Researcher: The target is an ESAT-6-like protein from an Anaerolineae bacterium: MSDEIRADYEQLEEIANQFAKEAEEIEQMIQKTHASYRELRDGGWLGRGADAFKAEMDDEVIPASGRFYQALREANRVTKEIISQVHQSEEEAASLFKKS

The starting minibinder is: SEEEEIEKYVKEAIELLKKGIELPPGEERLSYFKKAVETQKKIKEIRELLYSVMVLLIAIKIIKEGEKNGDKEEGRKKAEEFVKKHREERKSQ

Predicted structure:
Amino acid sequence: MSDEIRADYEQLEEIANQFAKEAEEIEQMIQKTHASYRELRDGGWLGRGADAFKAEMDDEVIPASGRFYQALREANRVTKEIISQVHQSEEEAASLFKKS
Amino acid sequence: SEEEEIEKYVKEAIELLKKGIELPPGEERLSYFKKAVETQKKIKEIRELLYSVMVLLIAIKIIKEGEKNGDKEEGRKKAEEFVKKHREERKSQ
């Protein structure tokens, strides 16, 4: 019982950490590509109008990436809630056995 | 699309976790968590592909700006430098 609960907890922690890591990676991906785009634009290589960037990046890729980021943040939150529920169940079971 | 697949796999991973938590601790619950881990691997692969798509889209814009400005060869050179920079930042090799 406790070994199985420990294995479940360790797996859940790994899952939560991976969701958080993937969300962070997407955020950094967006920041890095946007910063590089701004350098090229501000250095005069790219036109200052946003129409081409908005047509290809801001209207399609960035919004999709944002939805993905939000889904991963929600998945991390849900996984942490599950971990908390597992911890609470373990605390309640241990308390009942000690006091009976 | 790849973006639709990502949202699908994130939702699938969450559903697998919810199904697992409905079961008591044991092998069946753990099997659902293991399936969620497999789904996370697909999510990572697709995220890496999405990053490559974003880099490519910016490179295409660089090329198109070069063509519009009469600097076709300069645009291609700058696009190659941009792709190389971001490829090197992603690779460990």

Modeller: Every structure and outcome here is a computed prediction, with nothing measured in a lab.

Researcher: What do the binder mutations F33M and V55A do together?

Modeller: They are predicted to destabilize the complex. In helix 2, F33 rests against target D8, Q11 and L12, while V55 has no steady partner. Flexible methionine may fill that space less well than a ring, but the variant has no reliable placement, and either mutation could be responsible.

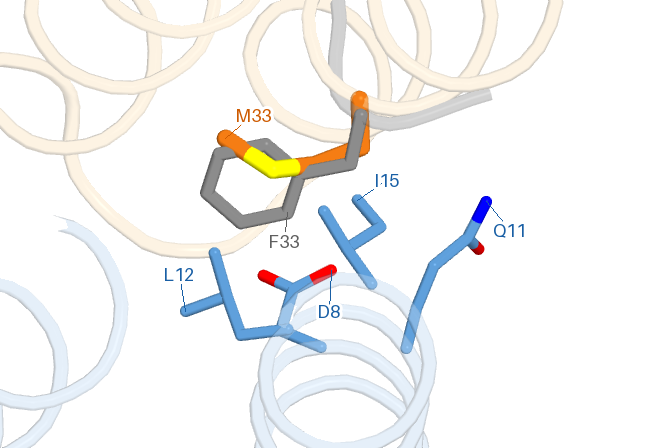
F33M beside target D8, Q11, L12 and I15, with the old side chain gray, the new one orange and target residues blue. Only one of the repeated predictions is pictured each time, with dashes for its possible hydrogen bonds; the text goes by what most predictions agree on, which may be fewer bonds.

Researcher: What about E7S with R29K?

Modeller: That ranks worse than the start. E7 in helix 1 forms a salt bridge with target R67, and R29 in helix 2 forms one with target D8. Serine removes one charge and lysine shortens the other's reach, which may weaken both pairings, though the new contacts are uncertain.

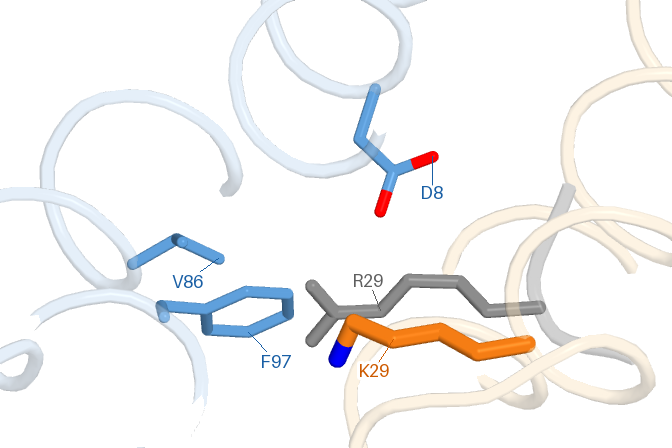
R29K with target D8, V86 and F97.

Researcher: And Y51K alone?

Modeller: A weaker binder is expected. Y51 in helix 2 lies against target M29. The lysine variant cannot be placed confidently, but a charged chain probably covers methionine less well than an aromatic ring.

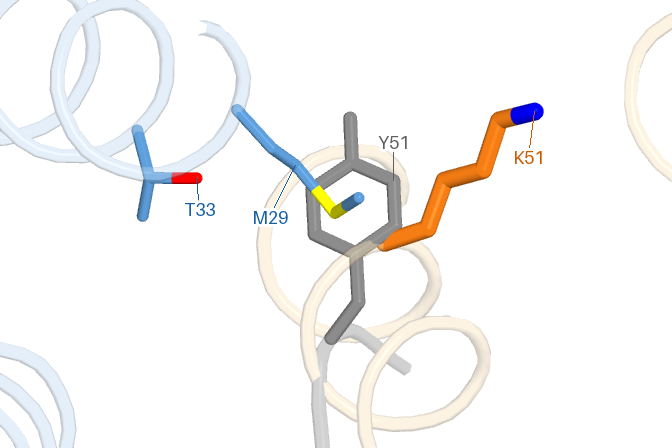
Y51K near target M29 and T33.

Researcher: Suppose R29K comes with R47E.

Modeller: The pair ranks worse, so the start remains the working design. R47 in helix 2 touches target E22, E25 and I26, forming a salt bridge with E22. Glutamate would plausibly repel those acids, although no clear arrangement emerges and R29K may contribute.

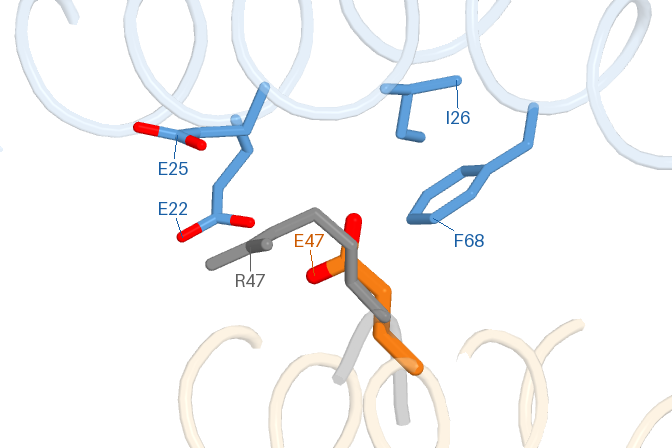
R47E laid onto the earlier design's pose, with target E22, E25, I26 and F68.

Researcher: How does F33Y fare?

Modeller: It ranks far better and becomes the working design. Tyrosine meets the same target residues as phenylalanine: D8, Q11 and L12. A ring with a hydroxyl may suit this partly polar patch, but the unchanged contacts do not explain so large a gain.

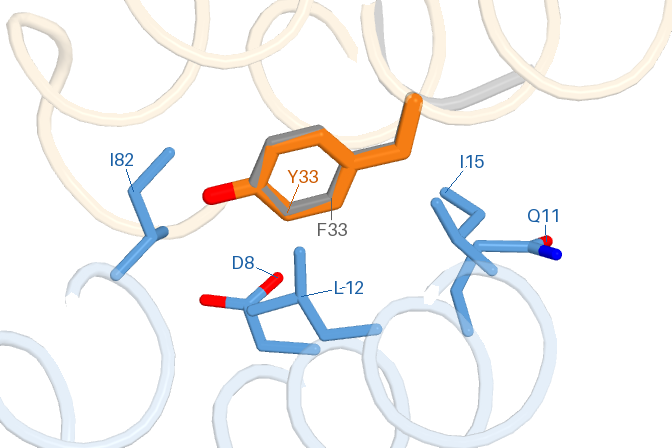
F33Y among target D8, Q11, L12, I15 and I82.

Researcher: What if L17Q and E65K are added?

Modeller: They are predicted to destabilize the complex greatly, leaving its geometry uncertain. L17 in helix 1 sits against target I15 and T79, while E65 in helix 2 only grazes target W45 and L46. Polar glutamine may spoil hydrophobic packing, though the charge reversal could also matter.

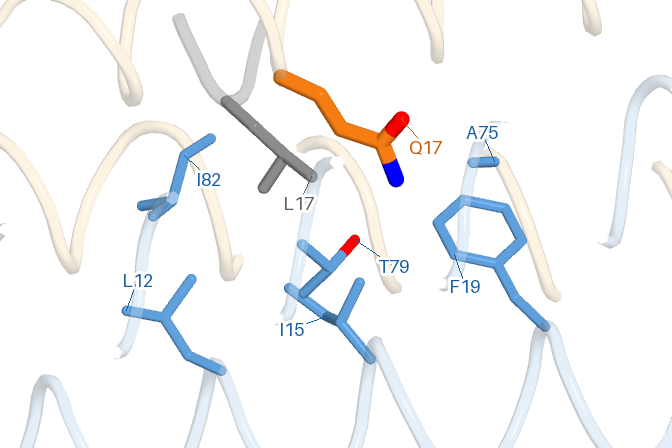
L17Q overlaid on the earlier design's pose, near target I15, F19, T79 and I82.

Researcher: What does P25R do?

Modeller: This variant is expected to be a much weaker binder. P25, in the loop between helices 1 and 2, contacts target I5. There is no dependable structure with arginine, so the contacts leave the drop unexplained.

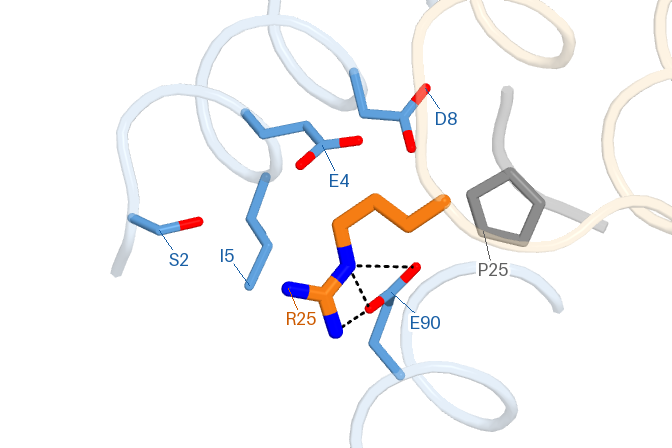
P25R near target E4, I5, D8 and E90.

Researcher: And Q40N with K78S?

Modeller: That ranks far worse, with no settled fit. Q40 in helix 2 hydrogen bonds to the backbone of target I15 and nestles against I15, Q18 and F19. K78 in helix 3 has no consistent contact in the working design. Asparagine may be too short for that hydrogen bond, but its effect is not isolated.

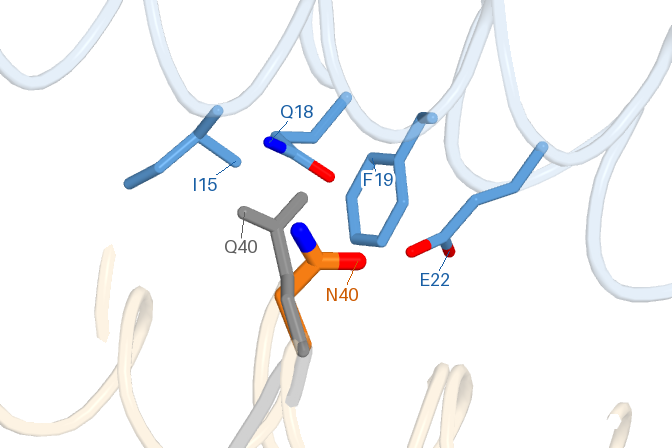
Q40N with target I15, Q18, F19 and E22.

Researcher: What about R47E by itself?

Modeller: Much weaker binding is predicted. R47 pairs with target E22 and also touches target E25, I26 and F68. The new contacts are unresolved, but this single mutation supports the inference that an acid is unwelcome beside those glutamates.

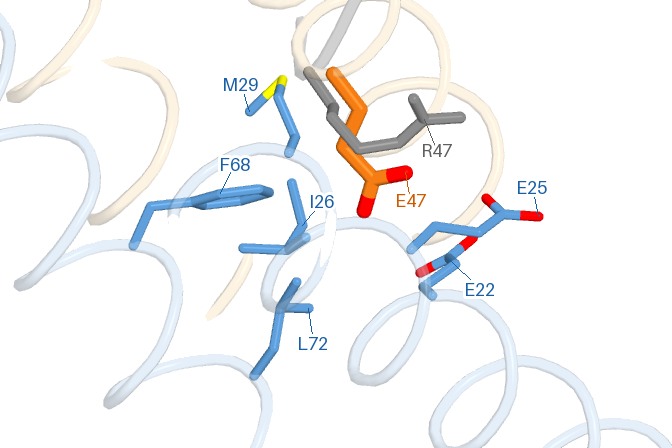
R47E beside target E22, E25, I26 and F68.

Researcher: How do Y33H and I43V compare with the working design?

Modeller: Together they rank far worse. Y33 covers target D8, Q11 and L12, and I43 in helix 2 meets target F68. Both replacements are smaller and might leave gaps, though no trustworthy structure confirms this.

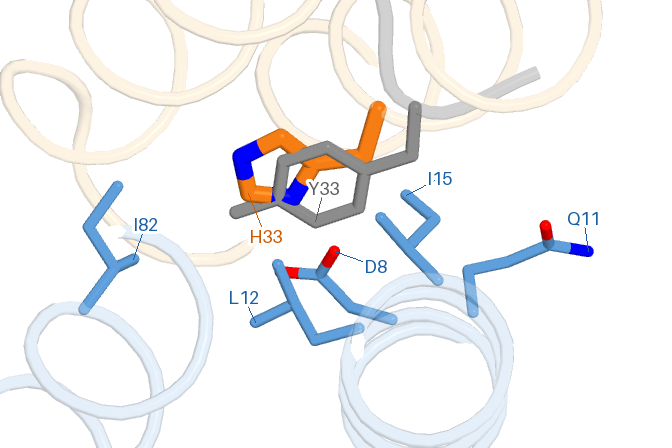
Y33H among target D8, Q11, L12 and I15.

Researcher: Suppose the mutations are L30E and E65P.

Modeller: The complex is predicted to be much less stable, and its arrangement is unclear. L30 in helix 2 touches target A7, and E65 brushes target W45 and L46. Glutamate could repel nearby target D8, and proline could disrupt helix 2.

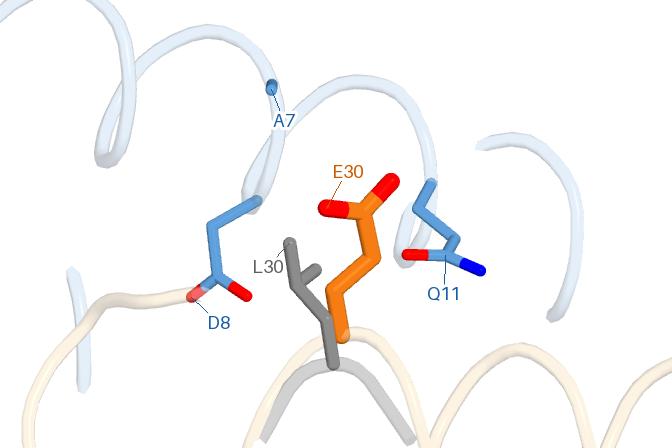
L30E near target A7, D8 and Q11.

Researcher: What happens with I43W and G75Y?

Modeller: They rank far worse, so the working design still carries only F33Y. I43 contacts target F68, while G75 in helix 3 has no regular target partner. The bulky rings may crowd the interface or the binder's own fold, but their placement is uncertain.

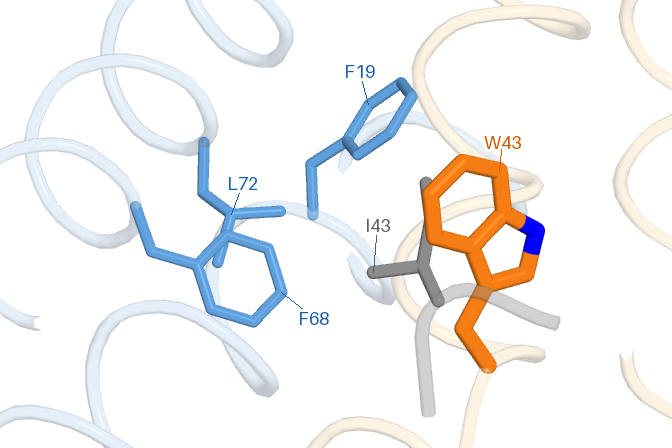
I43W laid onto the earlier design's pose, with target F19, F68 and L72.

Researcher: And P25R combined with K61Q?

Modeller: This pair is predicted to stabilize the complex, and both join the working design. Where proline touches only target I5, R25 lies along target E4, I5 and D8 and forms salt bridges with target D8 and E90. Q61 in helix 2 keeps lysine's contact with target F53. Hydrogen bonds also appear between binder Y33 and target D8, the binder's I62 backbone and target W45, and binder E65 and the target's G47 backbone.

Arginine seems suited to that acidic patch, yet P25R alone ranks far worse. Its effect apparently depends on K61Q, for reasons the contacts do not reveal.

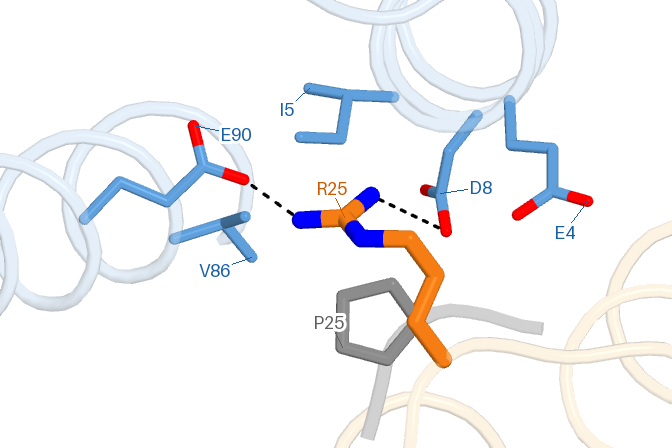
P25R with target E4, I5, D8, V86 and E90.

Researcher: What if Y33F restores the original ring?

Modeller: It ranks worse, so tyrosine stays. Phenylalanine still meets target Q11 and L12 but loses target D8, hydrogen bond included. Binder R25 also loses its salt bridge to D8, and binder E89 its contact with target K32. The hydroxyl may help organize the polar network around D8.

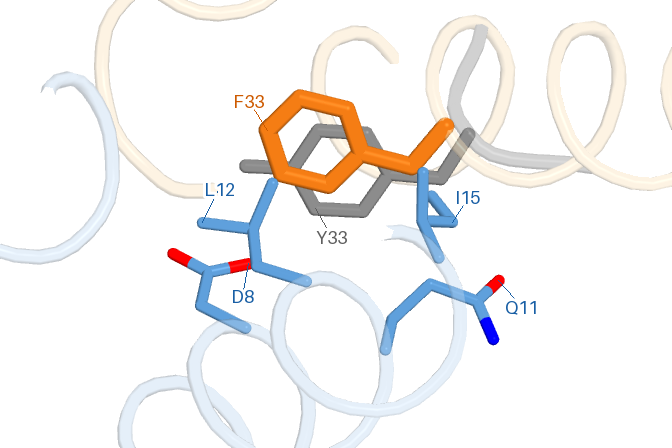
Y33F beside target D8, Q11, L12 and I15.

Researcher: How about I6S with Q40Y?

Modeller: A far weaker binder is expected, with no convincing placement. I6 in helix 1 leans on target F68, and Q40 bonds to the backbone of target I15. Serine may give up hydrophobic contact, while tyrosine may be too bulky for glutamine's site.

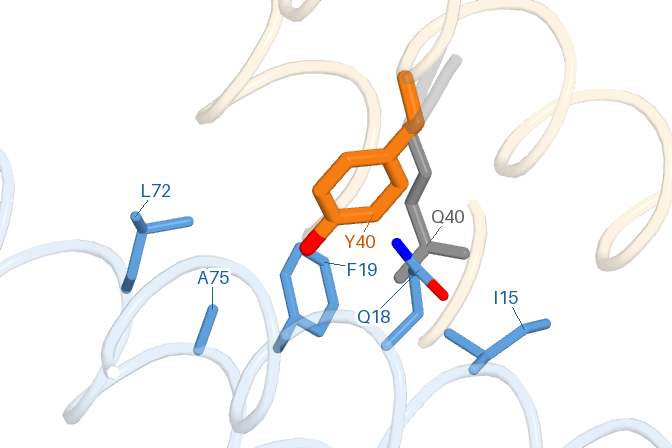
Q40Y overlaid on the earlier design's pose, near target I15, Q18 and F19.

Researcher: What do V37K and R47K do?

Modeller: The variant is expected to be a stronger binder and becomes the working design. K37 in helix 2 retains valine's contact with target I15 and adds a salt bridge to target E14. K47 pairs with both target E22 and E25, where arginine pairs only with E22, and lies against target I26, M29 and F68. Lysine's hydrocarbon stem and charged tip plausibly suit both sites.

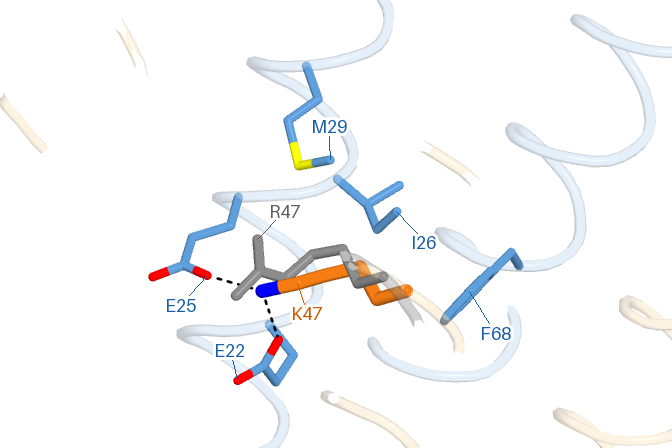
R47K among target E22, E25, I26, M29 and F68.

Researcher: And reverting just one, with K37V?

Modeller: That is predicted to destabilize the complex, so K37 stays. Valine touches target I15 but cannot pair with target E14, and binder E3 loses its packing and salt bridge with target R67. This supports a contribution from K37 itself, while leaving the separate value of R47K open.

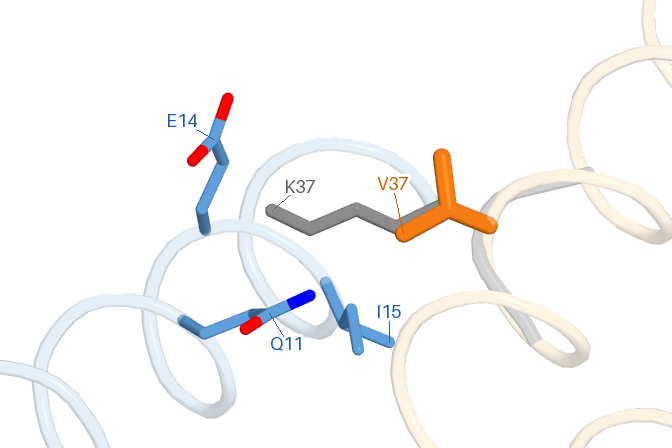
K37V with target Q11, E14 and I15.

Researcher: Which design is best overall?

Modeller: The one carrying P25R, F33Y, V37K, R47K and K61Q, which ranks far better than the start and has a confidently predicted interface: SEEEEIEKYVKEAIELLKKGIELPRGEERLSYYKKAKETQKKIKEIKELLYSVMVLLIAIQIIKEGEKNGDKEEGRKKAEEFVKKHREERKSQ

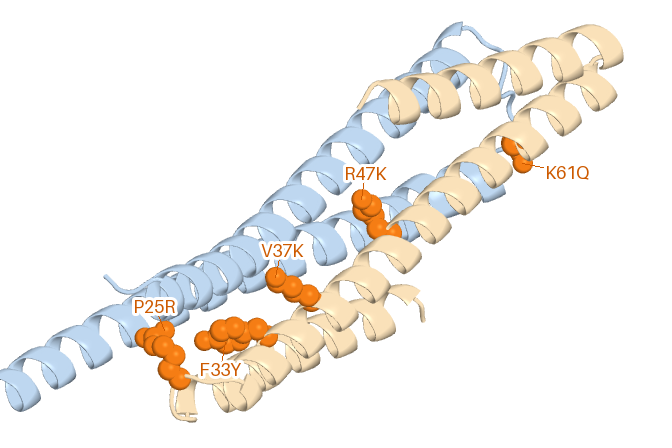
The whole final complex, with the target pale blue, the binder pale orange and side chains that differ from the start as orange spheres.

Researcher: What does this target want from a binder?

Modeller: The predictions favor positive side chains facing its acids: binder R29 at target D8, K37 at target E14, and K47 at target E22 and E25. Binder R25 reaches target D8 and E90, but is favored only alongside Q61. They also favor tyrosine at binder position 33, packing its ring while hydrogen bonding to target D8.

Around these, they favor keeping binder Y51 against target M29, hydrophobic residues at binder positions 6, 17 and 43, and glutamine at 40 to reach the target's backbone, though the evidence for all but Y51 comes from paired mutations. They disfavor an acid at binder position 47 and, more tentatively, smaller side chains at 33, bulky rings at 40 or 43, and proline within helix 2.